# Shaping an antibody Fv against a bacterial GIY-YIG domain-containing protein

A phenylalanine near the C terminus marks the binding site on the target, a GIY-YIG domain-containing protein from candidate-phylum bacteria. It ends a helix and lies where the antibody's heavy chain (HC) and light chain (LC) meet. All structures and binding outcomes here are computed rather than measured, and may be mistaken.

Target sequence: MYYVYLLVSLKTKELYIGYTNNLEKRLGAHNTNKSYSTKNKGPWIVVYCEMYKSKEDAKIREHRLKNYGQALNELKKRITGSLSLANLVREEVYKFGT

Starting Fv: VH: QLQLQESGPGLVKPSETLTLTCTVSGGSINGPTALWVWIRQPPGKGLEWIGHILGLGGIAYNPSLKSRVTVSVDTSKNQFSLKLNSVAATDTALYYCARGGKARDPDSKPIWGQGTLVTVSS VL: QSALTQPASVSGSPGQSITISCTGTSSDVELGDYASWYQQHPGKAPELMIYKVTNRLSGVSDRFSGSKSGNTASLTISGLQAEDEADYYCSSITDDFEGVFGGGTKLTVL

Predicted complex (target, then binder):
């Protein structure tokens, strides 16, 4: 199985589009502190994931989401609820104060 | 009522790995936005944040502990865990787990476990 | 060593007002709008009193108030009572969503 996924940075609110054949391992790698030199934009949370049987279909989809603003904008219209959950995640961190 | 209980060894030898588990009862750990936190307090000293699990798969760690610490969730057991590698005497502390308060409920407070004392003894 | 600096101790007599300060110690650690205050009585877990600088939790006496000026947050306790004798911690969340606690302040009621 091949996955195309969408992350949101809690810090910058930027979107990250990724591709993997092992989603669980890849998500763990994005949020581990041991090997990741780009942590100035962490933490990252998952708001969307697509699954493909074809590697080629997944790579084409990833490429379109990364390089064509219309494809990404149409996806964002489909996941407004998931994007709203990302905002709530931010708000709940602040209520602990730590 | 949601309750949190820490469990794990009370005594750990230097250089070994400390593993603590927080068991959640009276509610689910699977809430999409809930914050799950590890804090410690050395005897007679102040509070130190260790790390927390954010909703939707996020994680953040204390920079001073980042090279030695891992937090994780086991949804099938309704638990989250702390692993601290290569412990030393300075890791002796009362360890708390906690859930953050709900942002949309002004009466919601963080919920803390009772705490579990871990002594690192040579 | 804490990124948030608090006085080690403060004291006051019953009926007085006291203020506990909390200051970010470097340009990389700003309190922002997310300073919180915890009260801890001996042998007990900390209890959140105030979050986001000024928001008092339900059930917390209005004698407790929070404010901020620059990179310093303040907890003010008016009408000081014996039961207010406790340790007080400020806390914040960094831009990287990392938690931080101040070193704590012991309040003594004389």
């Amino acid at each position: 199985m091949y996955y195309v996924y969408l992350l949101v940075s809690l810090k910058t609110k930027e979107l990250y589009i990724g591709y993997t054949n092992n989603l669980e391992k890849r998500l763990g790698a994005h949020n581990t502190n041991k090997s990741y030199s780009t942590k100035n934009k962490g933490p990252w949370i998952v708001v969307y994931c697509e699954m493909y049987k074809s590697k080629e279909d997944a790579k084409i989809r990833e490429h379109r989401l990364k390089n064509y603003g219309q494809a990404l904008n149409e996806l964002k219209k489909r996941i407004t609820g998931s994007l709203s959950l990302a905002n709530l995640v931010r708000e709940e961190v602040y209520k602990f104060g730590t | 009522q949601l309750q949190l209980q820490e469990s794990g060894p009370g005594l750990v030898k230097p250089s070994e790995t400390l593993t603590l588990t927080c068991t959640v009862s009276g509610g689910s750990i699977n809430g999409p936005t809930a914050l799950w936190v590890w804090i410690r307090q050395p005897p007679g000293k102040g509070l130190e944040w260790i790390g927390h699990i954010l909703g939707l798969g996020g994680i953040a760690y204390n920079p001073s502990l980042k090279s030695r610490v891992t937090v994780s969730v086991d949804t099938s057991k309704n638990q989250f865990s702390l692993k601290l590698n290569s412990v030393a005497a300075t890791d002796t502390a009362l360890y708390y787990c906690a859930r953050g308060g709900k942002a949309r409920d002004p009466d919601s407070k963080p919920i803390w476990g009772q705490g579990t004392l871990v002594t690192v003894s040579s | 060593q804490s990124a948030l600096t608090q006085p080690a101790s403060v004291s006051g007599s019953p009926g007085q007002s006291i203020t506990i300060s909390c200051t970010g110690t470097s340009s990389d650690v700003e309190l922002g709008d997310y300073a919180s205050w915890y009260q801890q009585h001996p042998g007990k877990a900390p209890e959140l009193m105030i979050y986001k600088v000024t928001n008092r939790l339900s059930g917390v006496s209005d004698r407790f108030s929070g404010s901020k000026s620059g990179n310093t947050a303040s907890l003010t306790i008016s009408g000081l009572q014996a039961e207010d004798e406790a340790d007080y911690y400020c806390s914040s969340i960094t831009d990287d969503f990392e938690g931080v606690f101040g070193g704590g302040t012991k309040l003594t009621v004389l």

Numbering is sequential along each chain and follows no antibody scheme. Antibody residues carry HC or LC, and residues without a prefix belong to the target. Initially, Phe96 rests among HC Leu35, HC Pro110, HC Trp112 and other nonpolar residues, while CDR-L3 meets Gly97 and Thr98.

## 1. HC G101P

Judged against the starting design, the HC G101P variant's predicted hold on the target is far firmer. Glycine at this CDR-H3 position only grazes Glu92 and Lys95, whereas proline rests against Lys95 and Phe96. Its ring probably supplies nonpolar surface while stiffening the loop. LC Lys52 gains a salt bridge to Glu91, although HC Ala98 leaves Phe96 and HC Ser108 loses its hydrogen bond to Lys95. This design becomes the running best.

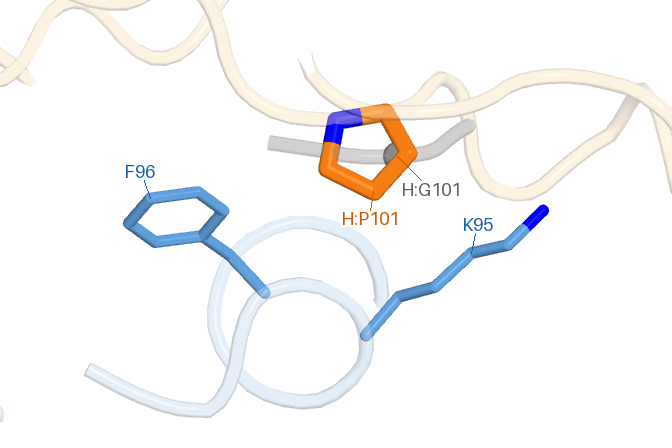
HC G101P beside Lys95 and Phe96, with the old side chain gray, the new one orange and target residues blue. Each close-up shows one of several predicted models, with close polar atoms joined by dashes; the text follows the consensus of the predictions, so the two can differ.

## 2. HC G100E + HC P110R

Binding after HC G100E + HC P110R is predicted to be greatly reduced. Before the edits, HC Pro110 lies against Phe96 and HC Gly100 brushes it. The variant cannot be placed reliably, but charged side chains plausibly suit this nonpolar part of CDR-H3 poorly.

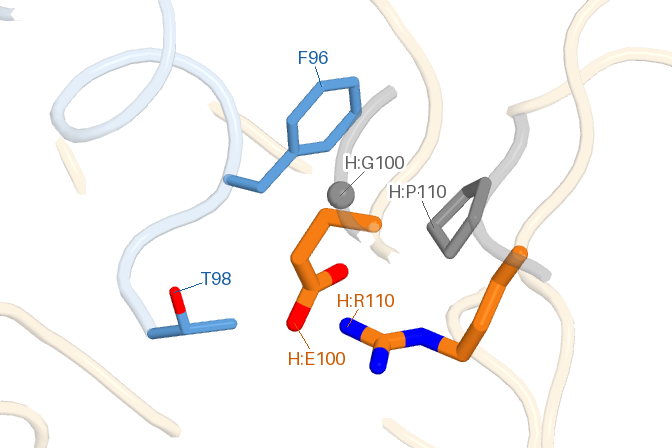
HC G100E + HC P110R with Phe96 and Thr98.

## 3. HC L35R + LC Y51I + LC S91V

Against the running best, HC L35R + LC Y51I + LC S91V loses heavily on predicted affinity. In the parent, HC Leu35 covers Val93 and Phe96, LC Tyr51 flanks Lys95, and LC Ser91 hydrogen-bonds to the Gly97 backbone. No dependable complex emerges. A buried charge, a missing aromatic ring and a lost hydroxyl are all possible causes.

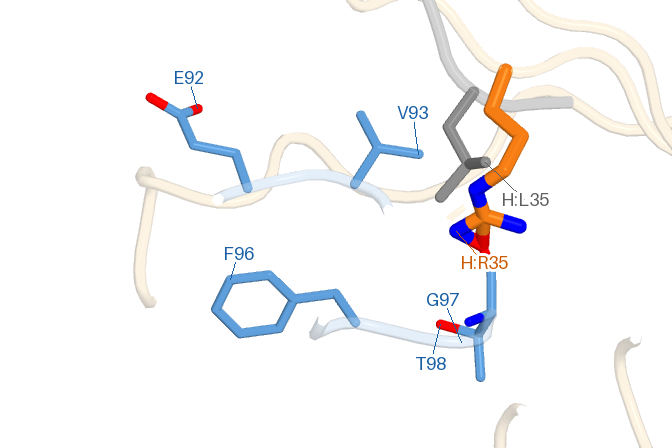
HC L35R with the target stretch around Val93 and Phe96.

## 4. LC S36L + LC S91T

With LC S36L + LC S91T, the modelled hold is looser than that of the running best. LC Leu36 reaches Lys95, Phe96 and Gly97, which serine only skimmed. However, LC Thr91 fails to keep the hydrogen bond to Gly97, and the backbone bond from LC Ser92 to Gly97 also disappears. Added bulk seems a poor exchange for these polar contacts.

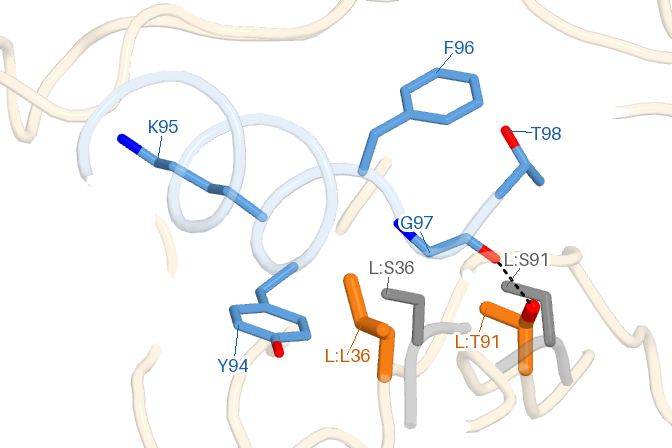
LC S36L + LC S91T with Tyr94 through Thr98.

## 5. HC P106S + LC Y34N + LC S91W

Computed binding after HC P106S + LC Y34N + LC S91W falls sharply. HC position 106 remains marginal to Lys95. LC Asn34 trades tyrosine's contact with Tyr94 for contact with Thr98, and LC Trp91 hydrogen-bonds to the Phe96 and Gly97 backbone. Despite these new bonds, HC Trp112 leaves Phe96 and the Glu91 salt bridge breaks, suggesting that the helix end is seated less well.

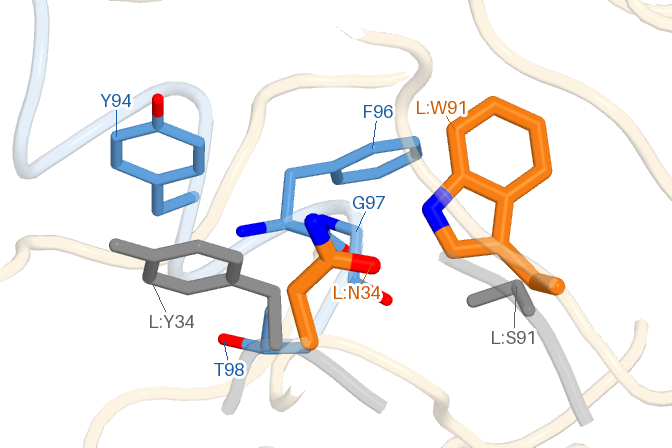
LC Y34N + LC S91W with Tyr94, Phe96, Gly97 and Thr98.

## 6. HC P101F + HC R104F + LC S91L

HC P101F + HC R104F + LC S91L loses to the running best by a wide margin in expected affinity. The edits replace the proline against Lys95 and Phe96, the arginine against Leu88 and the serine bonded to Gly97. The new arrangement is uncertain, though crowding around Phe96 is plausible.

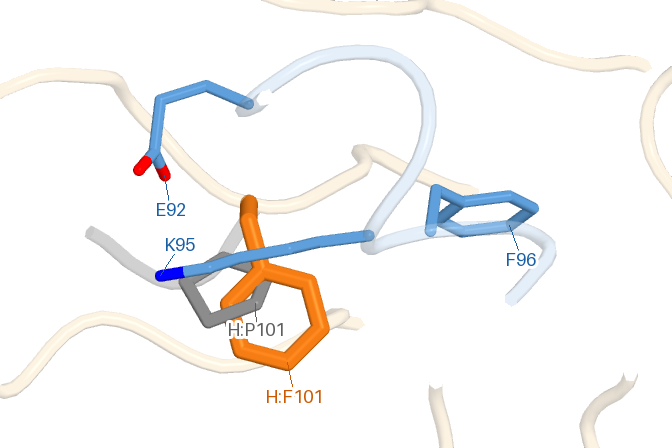
HC P101F with Glu92, Lys95 and Phe96.

## 7. HC G55I + HC K102H

Judged against the running best, HC G55I + HC K102H has a far looser predicted hold. HC Gly55 sits lightly by Ile45 and Val89, and HC Lys102 makes a backbone hydrogen bond to Lys95. Isoleucine may distort CDR-H2, but without a trustworthy model the contacts cannot explain the loss.

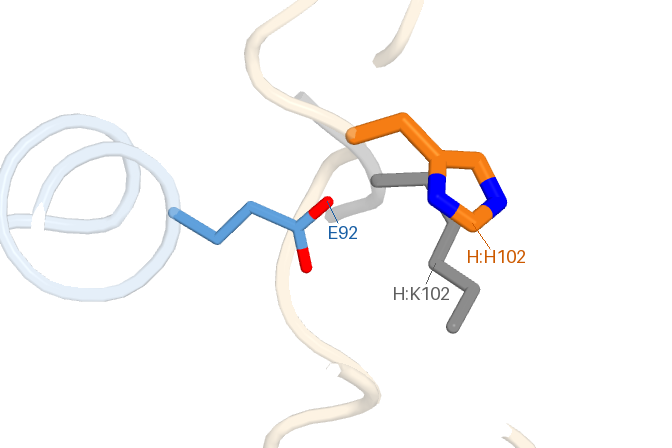
HC K102H with Glu92.

## 8. HC R104S + LC I93F

Binding after HC R104S + LC I93F is expected to be much weaker. HC Arg104 leans on Leu88, while LC Ile93 fits against target Val93, Gly97 and Thr98. The variant's position is unresolved. Serine may be too short for the first site, or phenylalanine too large for the second.

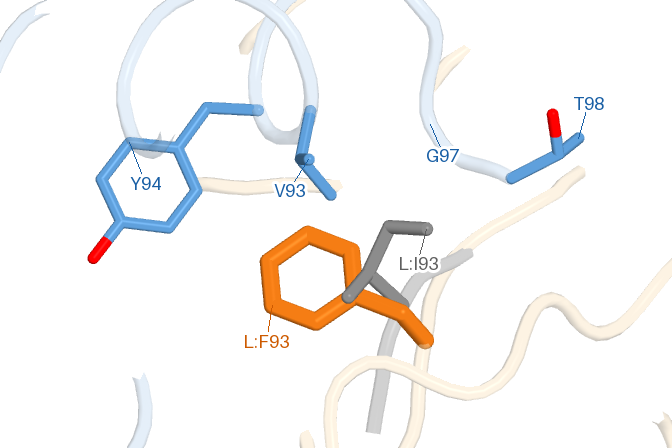
LC I93F with target Val93, Tyr94, Gly97 and Thr98.

## 9. HC T33S + LC I93K + LC G99P

Against the running best, HC T33S + LC I93K + LC G99P loses badly on computed affinity. HC Thr33 contacts Leu88 and Val89 and hydrogen-bonds to Glu92, and serine lacks its methyl group. In CDR-L3, lysine brings charge to the isoleucine's site, and proline restricts the backbone near Thr98. Any of these could matter, since no reliable binding mode is found.

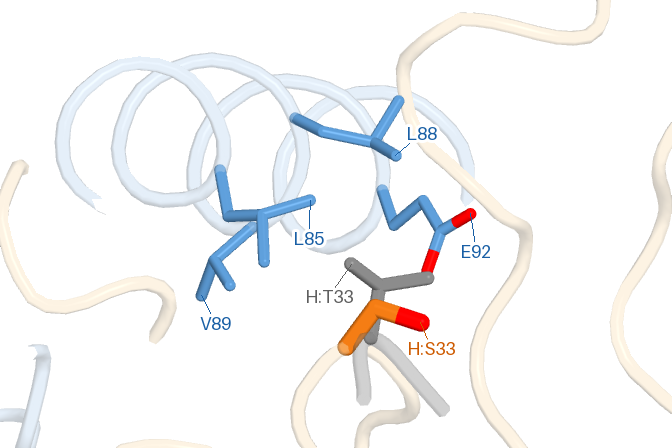
HC T33S, superimposed on the earlier design's pose, with Leu85, Leu88, Val89 and Glu92.

## 10. HC A103G + HC R104T + LC G99S

Predicted binding after HC A103G + HC R104T + LC G99S drops steeply. HC Gly103 keeps the backbone bond to Glu92 but loses alanine's packing against Glu91 and Glu92, and HC Thr104 scarcely reaches Leu88. HC Trp112 also leaves Phe96. A new hydrogen bond from LC Ser99 to Thr98 apparently cannot offset the thinner coverage of the helix.

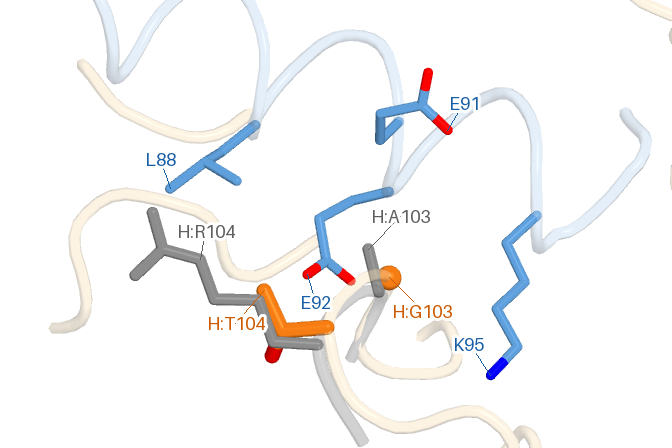
HC A103G + HC R104T with Leu88, Glu91, Glu92 and Lys95.

## 11. HC L56Q + HC G58R + LC K52I

The modelled hold of HC L56Q + HC G58R + LC K52I is far looser than that of the running best. HC Leu56 covers Ile45, Leu85 and Val89, HC Gly58 skirts Trp44, and LC Lys52 pairs with Glu91. The variant's geometry is doubtful, but isoleucine cannot form that salt bridge, and the new polar side chains may fit poorly in CDR-H2.

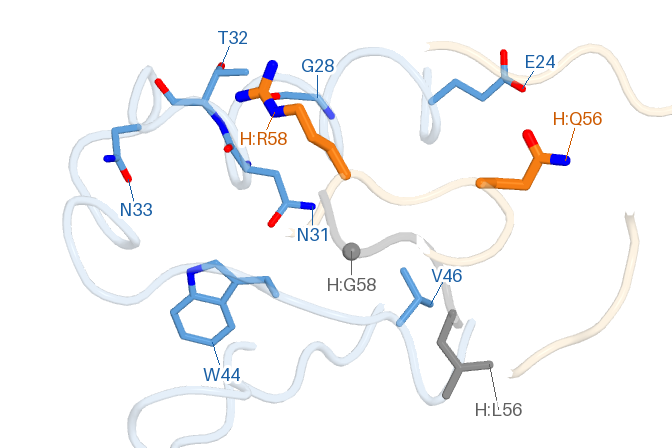
HC L56Q + HC G58R, superimposed on the earlier design's pose, with residues including Asn31, Trp44 and Val46.

## 12. HC L56Y + HC G58A + HC P101G

Binding after HC L56Y + HC G58A + HC P101G is computed to be greatly reduced. HC Tyr56 preserves leucine's contacts and HC Ala58 meets Ile45. Restoring HC Gly101 removes the proline's packing against Lys95 and Phe96, and polar links to Glu91, Glu92 and Gly97 are lost elsewhere. Since design 1 isolates this position, the reversion probably explains much of the decline.

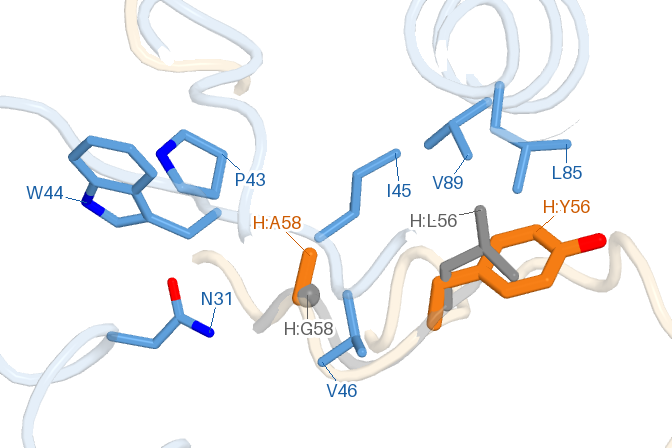
HC L56Y + HC G58A with residues including Ile45, Val46, Leu85 and Val89.

## 13. HC A34G + HC G57S + LC I93V

Against the running best, HC A34G + HC G57S + LC I93V wins on predicted affinity. HC Gly34 makes a backbone hydrogen bond to Glu92, which alanine only approached. HC Ser57 retains the bond to Asn31 and adds one to the Val46 backbone, while LC Val93 keeps isoleucine's partners.

CDR-H2 appears to resettle: HC Leu56 releases Ile45, Val46 and Leu85 as HC Leu54 gains Leu10 and Val89. In CDR-H1, HC Pro32 takes up Leu85. No single edit can be credited, and all three are carried forward.

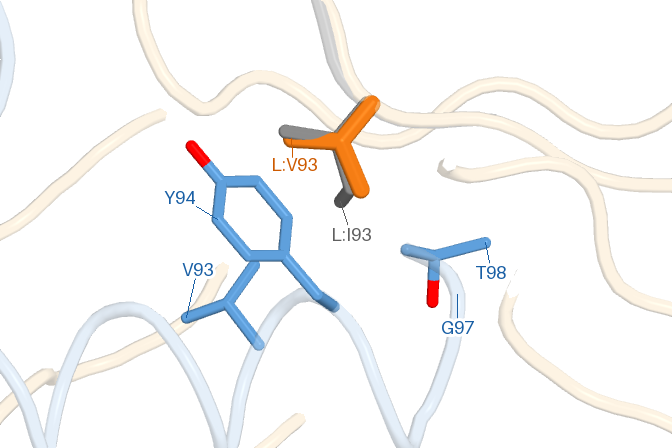
LC I93V with target Val93, Tyr94, Gly97 and Thr98.

## 14. HC P32F + HC G58A

Judged against the new running best, HC P32F + HC G58A has a looser computed hold. HC Phe32 meets Leu85 as proline did. HC Ala58 loses glycine's backbone bond to Trp44, while HC Ser57 releases Asn31 and HC Thr33 leaves Val89. Glycine may allow a loop shape that side chains disfavor, although this edit is not tested alone.

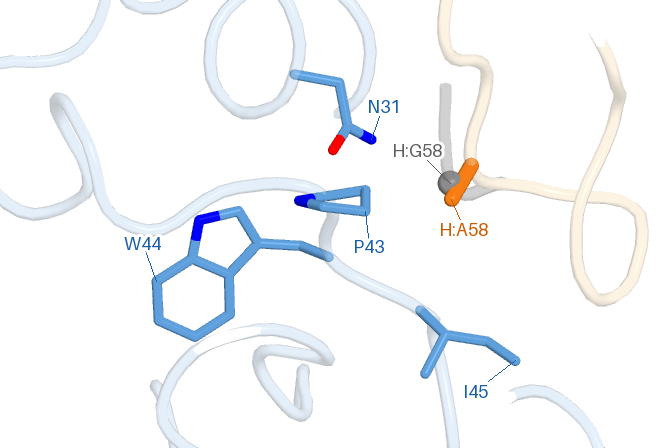
HC G58A with Asn31, Pro43, Trp44 and Ile45.

## 15. HC G34K

Predicted binding after HC G34K is essentially unchanged. Lysine keeps the backbone bond to Glu92 and lies along Leu85 and Val89, presumably through its methylene groups. Neighboring HC Leu35 gains Glu92, but HC Pro32 and HC Thr33 give up nonpolar contacts with the helix. Gains and losses seem to cancel, and glycine stays.

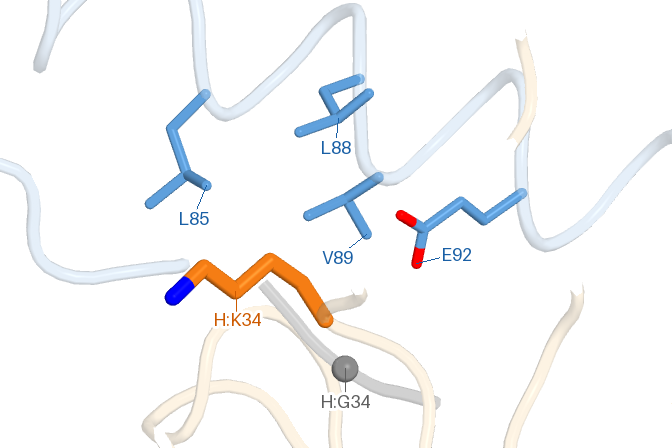
HC G34K with Leu85, Leu88, Val89 and Glu92.

## 16. HC P110N

Against the running best, HC P110N loses on expected affinity. Asparagine still touches Phe96, but HC Trp112 no longer does. A polar amide probably lines this pocket less well than proline's rigid, nonpolar ring, in keeping with the arginine result in design 2.

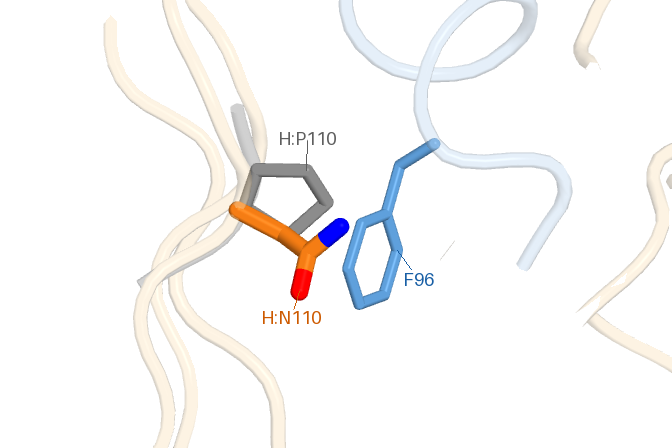
HC P110N with Phe96.

## 17. HC W36E + LC D33K

With HC W36E + LC D33K, the predicted hold is firmer than that of the running best. Neither position, in CDR-H1 and CDR-L1 respectively, contacts the target consistently before or after. Elsewhere, HC Leu54 gains Val93, HC Ala98 regains Phe96, and the HC Pro106 backbone bonds to Lys95. The effect seems indirect, and the contacts do not reveal its cause. Both edits are kept.

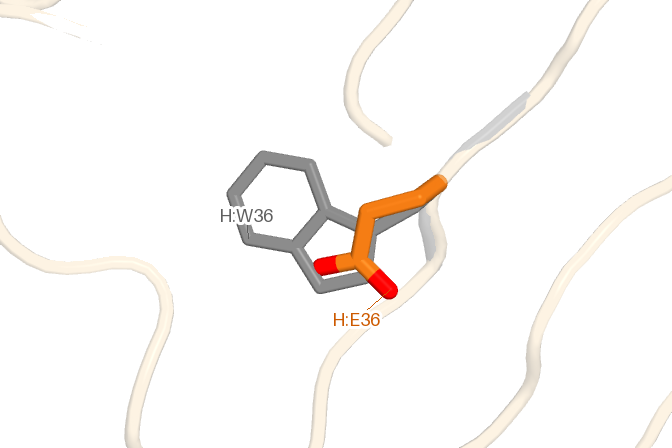
HC W36E, with no target residue near enough to draw.

## 18. LC D96F + LC F97S

Modelled binding after LC D96F + LC F97S is much reduced. LC Phe96 touches Lys11 and Asn40 but cannot reproduce aspartate's salt bridge to Lys11. LC Phe97 spans Leu10, Lys11, Pro43, Arg90, Val93 and Tyr94, whereas serine retains only Pro43. The lost charge pair and the lost aromatic cover may both contribute.

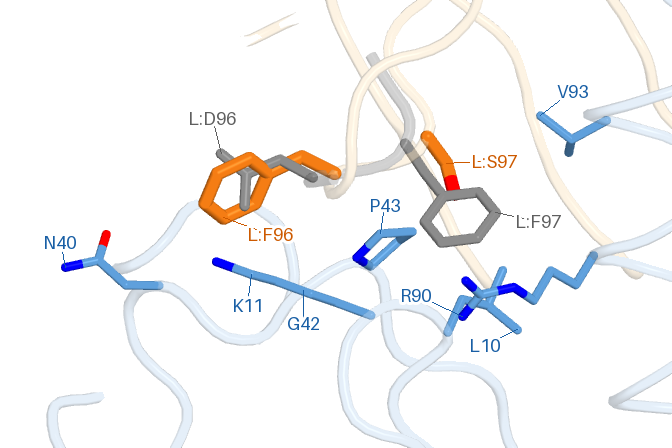
LC D96F + LC F97S with residues including Leu10, Lys11, Asn40 and Pro43.

## The final design and the target's preferences

Design 17 is the best overall and is predicted to bind far better than the start. It carries HC A34G + HC W36E + HC G57S + HC G101P + LC D33K + LC I93V.

Final Fv: VH: QLQLQESGPGLVKPSETLTLTCTVSGGSINGPTGLEVWIRQPPGKGLEWIGHILGLSGIAYNPSLKSRVTVSVDTSKNQFSLKLNSVAATDTALYYCARGPKARDPDSKPIWGQGTLVTVSS VL: QSALTQPASVSGSPGQSITISCTGTSSDVELGKYASWYQQHPGKAPELMIYKVTNRLSGVSDRFSGSKSGNTASLTISGLQAEDEADYYCSSVTDDFEGVFGGGTKLTVL

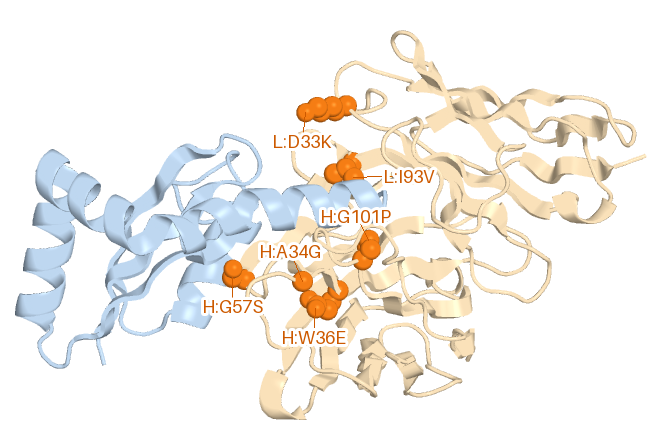
The whole final complex, with the target pale blue, the antibody pale orange and side chains that differ from the start as orange spheres.

The predictions favor a nonpolar enclosure for Phe96, including HC Leu35, HC Trp112 and prolines at HC 101 and HC 110, with each proline supported by a single-edit comparison. Along the helix, the favored designs retain HC Thr33, HC Ala103 and HC Arg104 over Leu88 and Glu92. HC 34 bonds through its backbone and accepts either glycine or lysine.

Evidence elsewhere comes from combined edits. It favors small residues where the target's backbone is engaged: serine at LC 91 for Gly97, serine at HC 57 for Val46, and glycine at HC 58 for Trp44. It also favors a modest aliphatic side chain at LC 93, an aromatic one at LC 97, and complementary charges at LC Lys52 and LC Asp96, facing Glu91 and Lys11. The changes to avoid are polar or charged groups in the nonpolar lining around Phe96, extra bulk beside Gly97, and trimming the CDR-H3 side chains that cover the helix.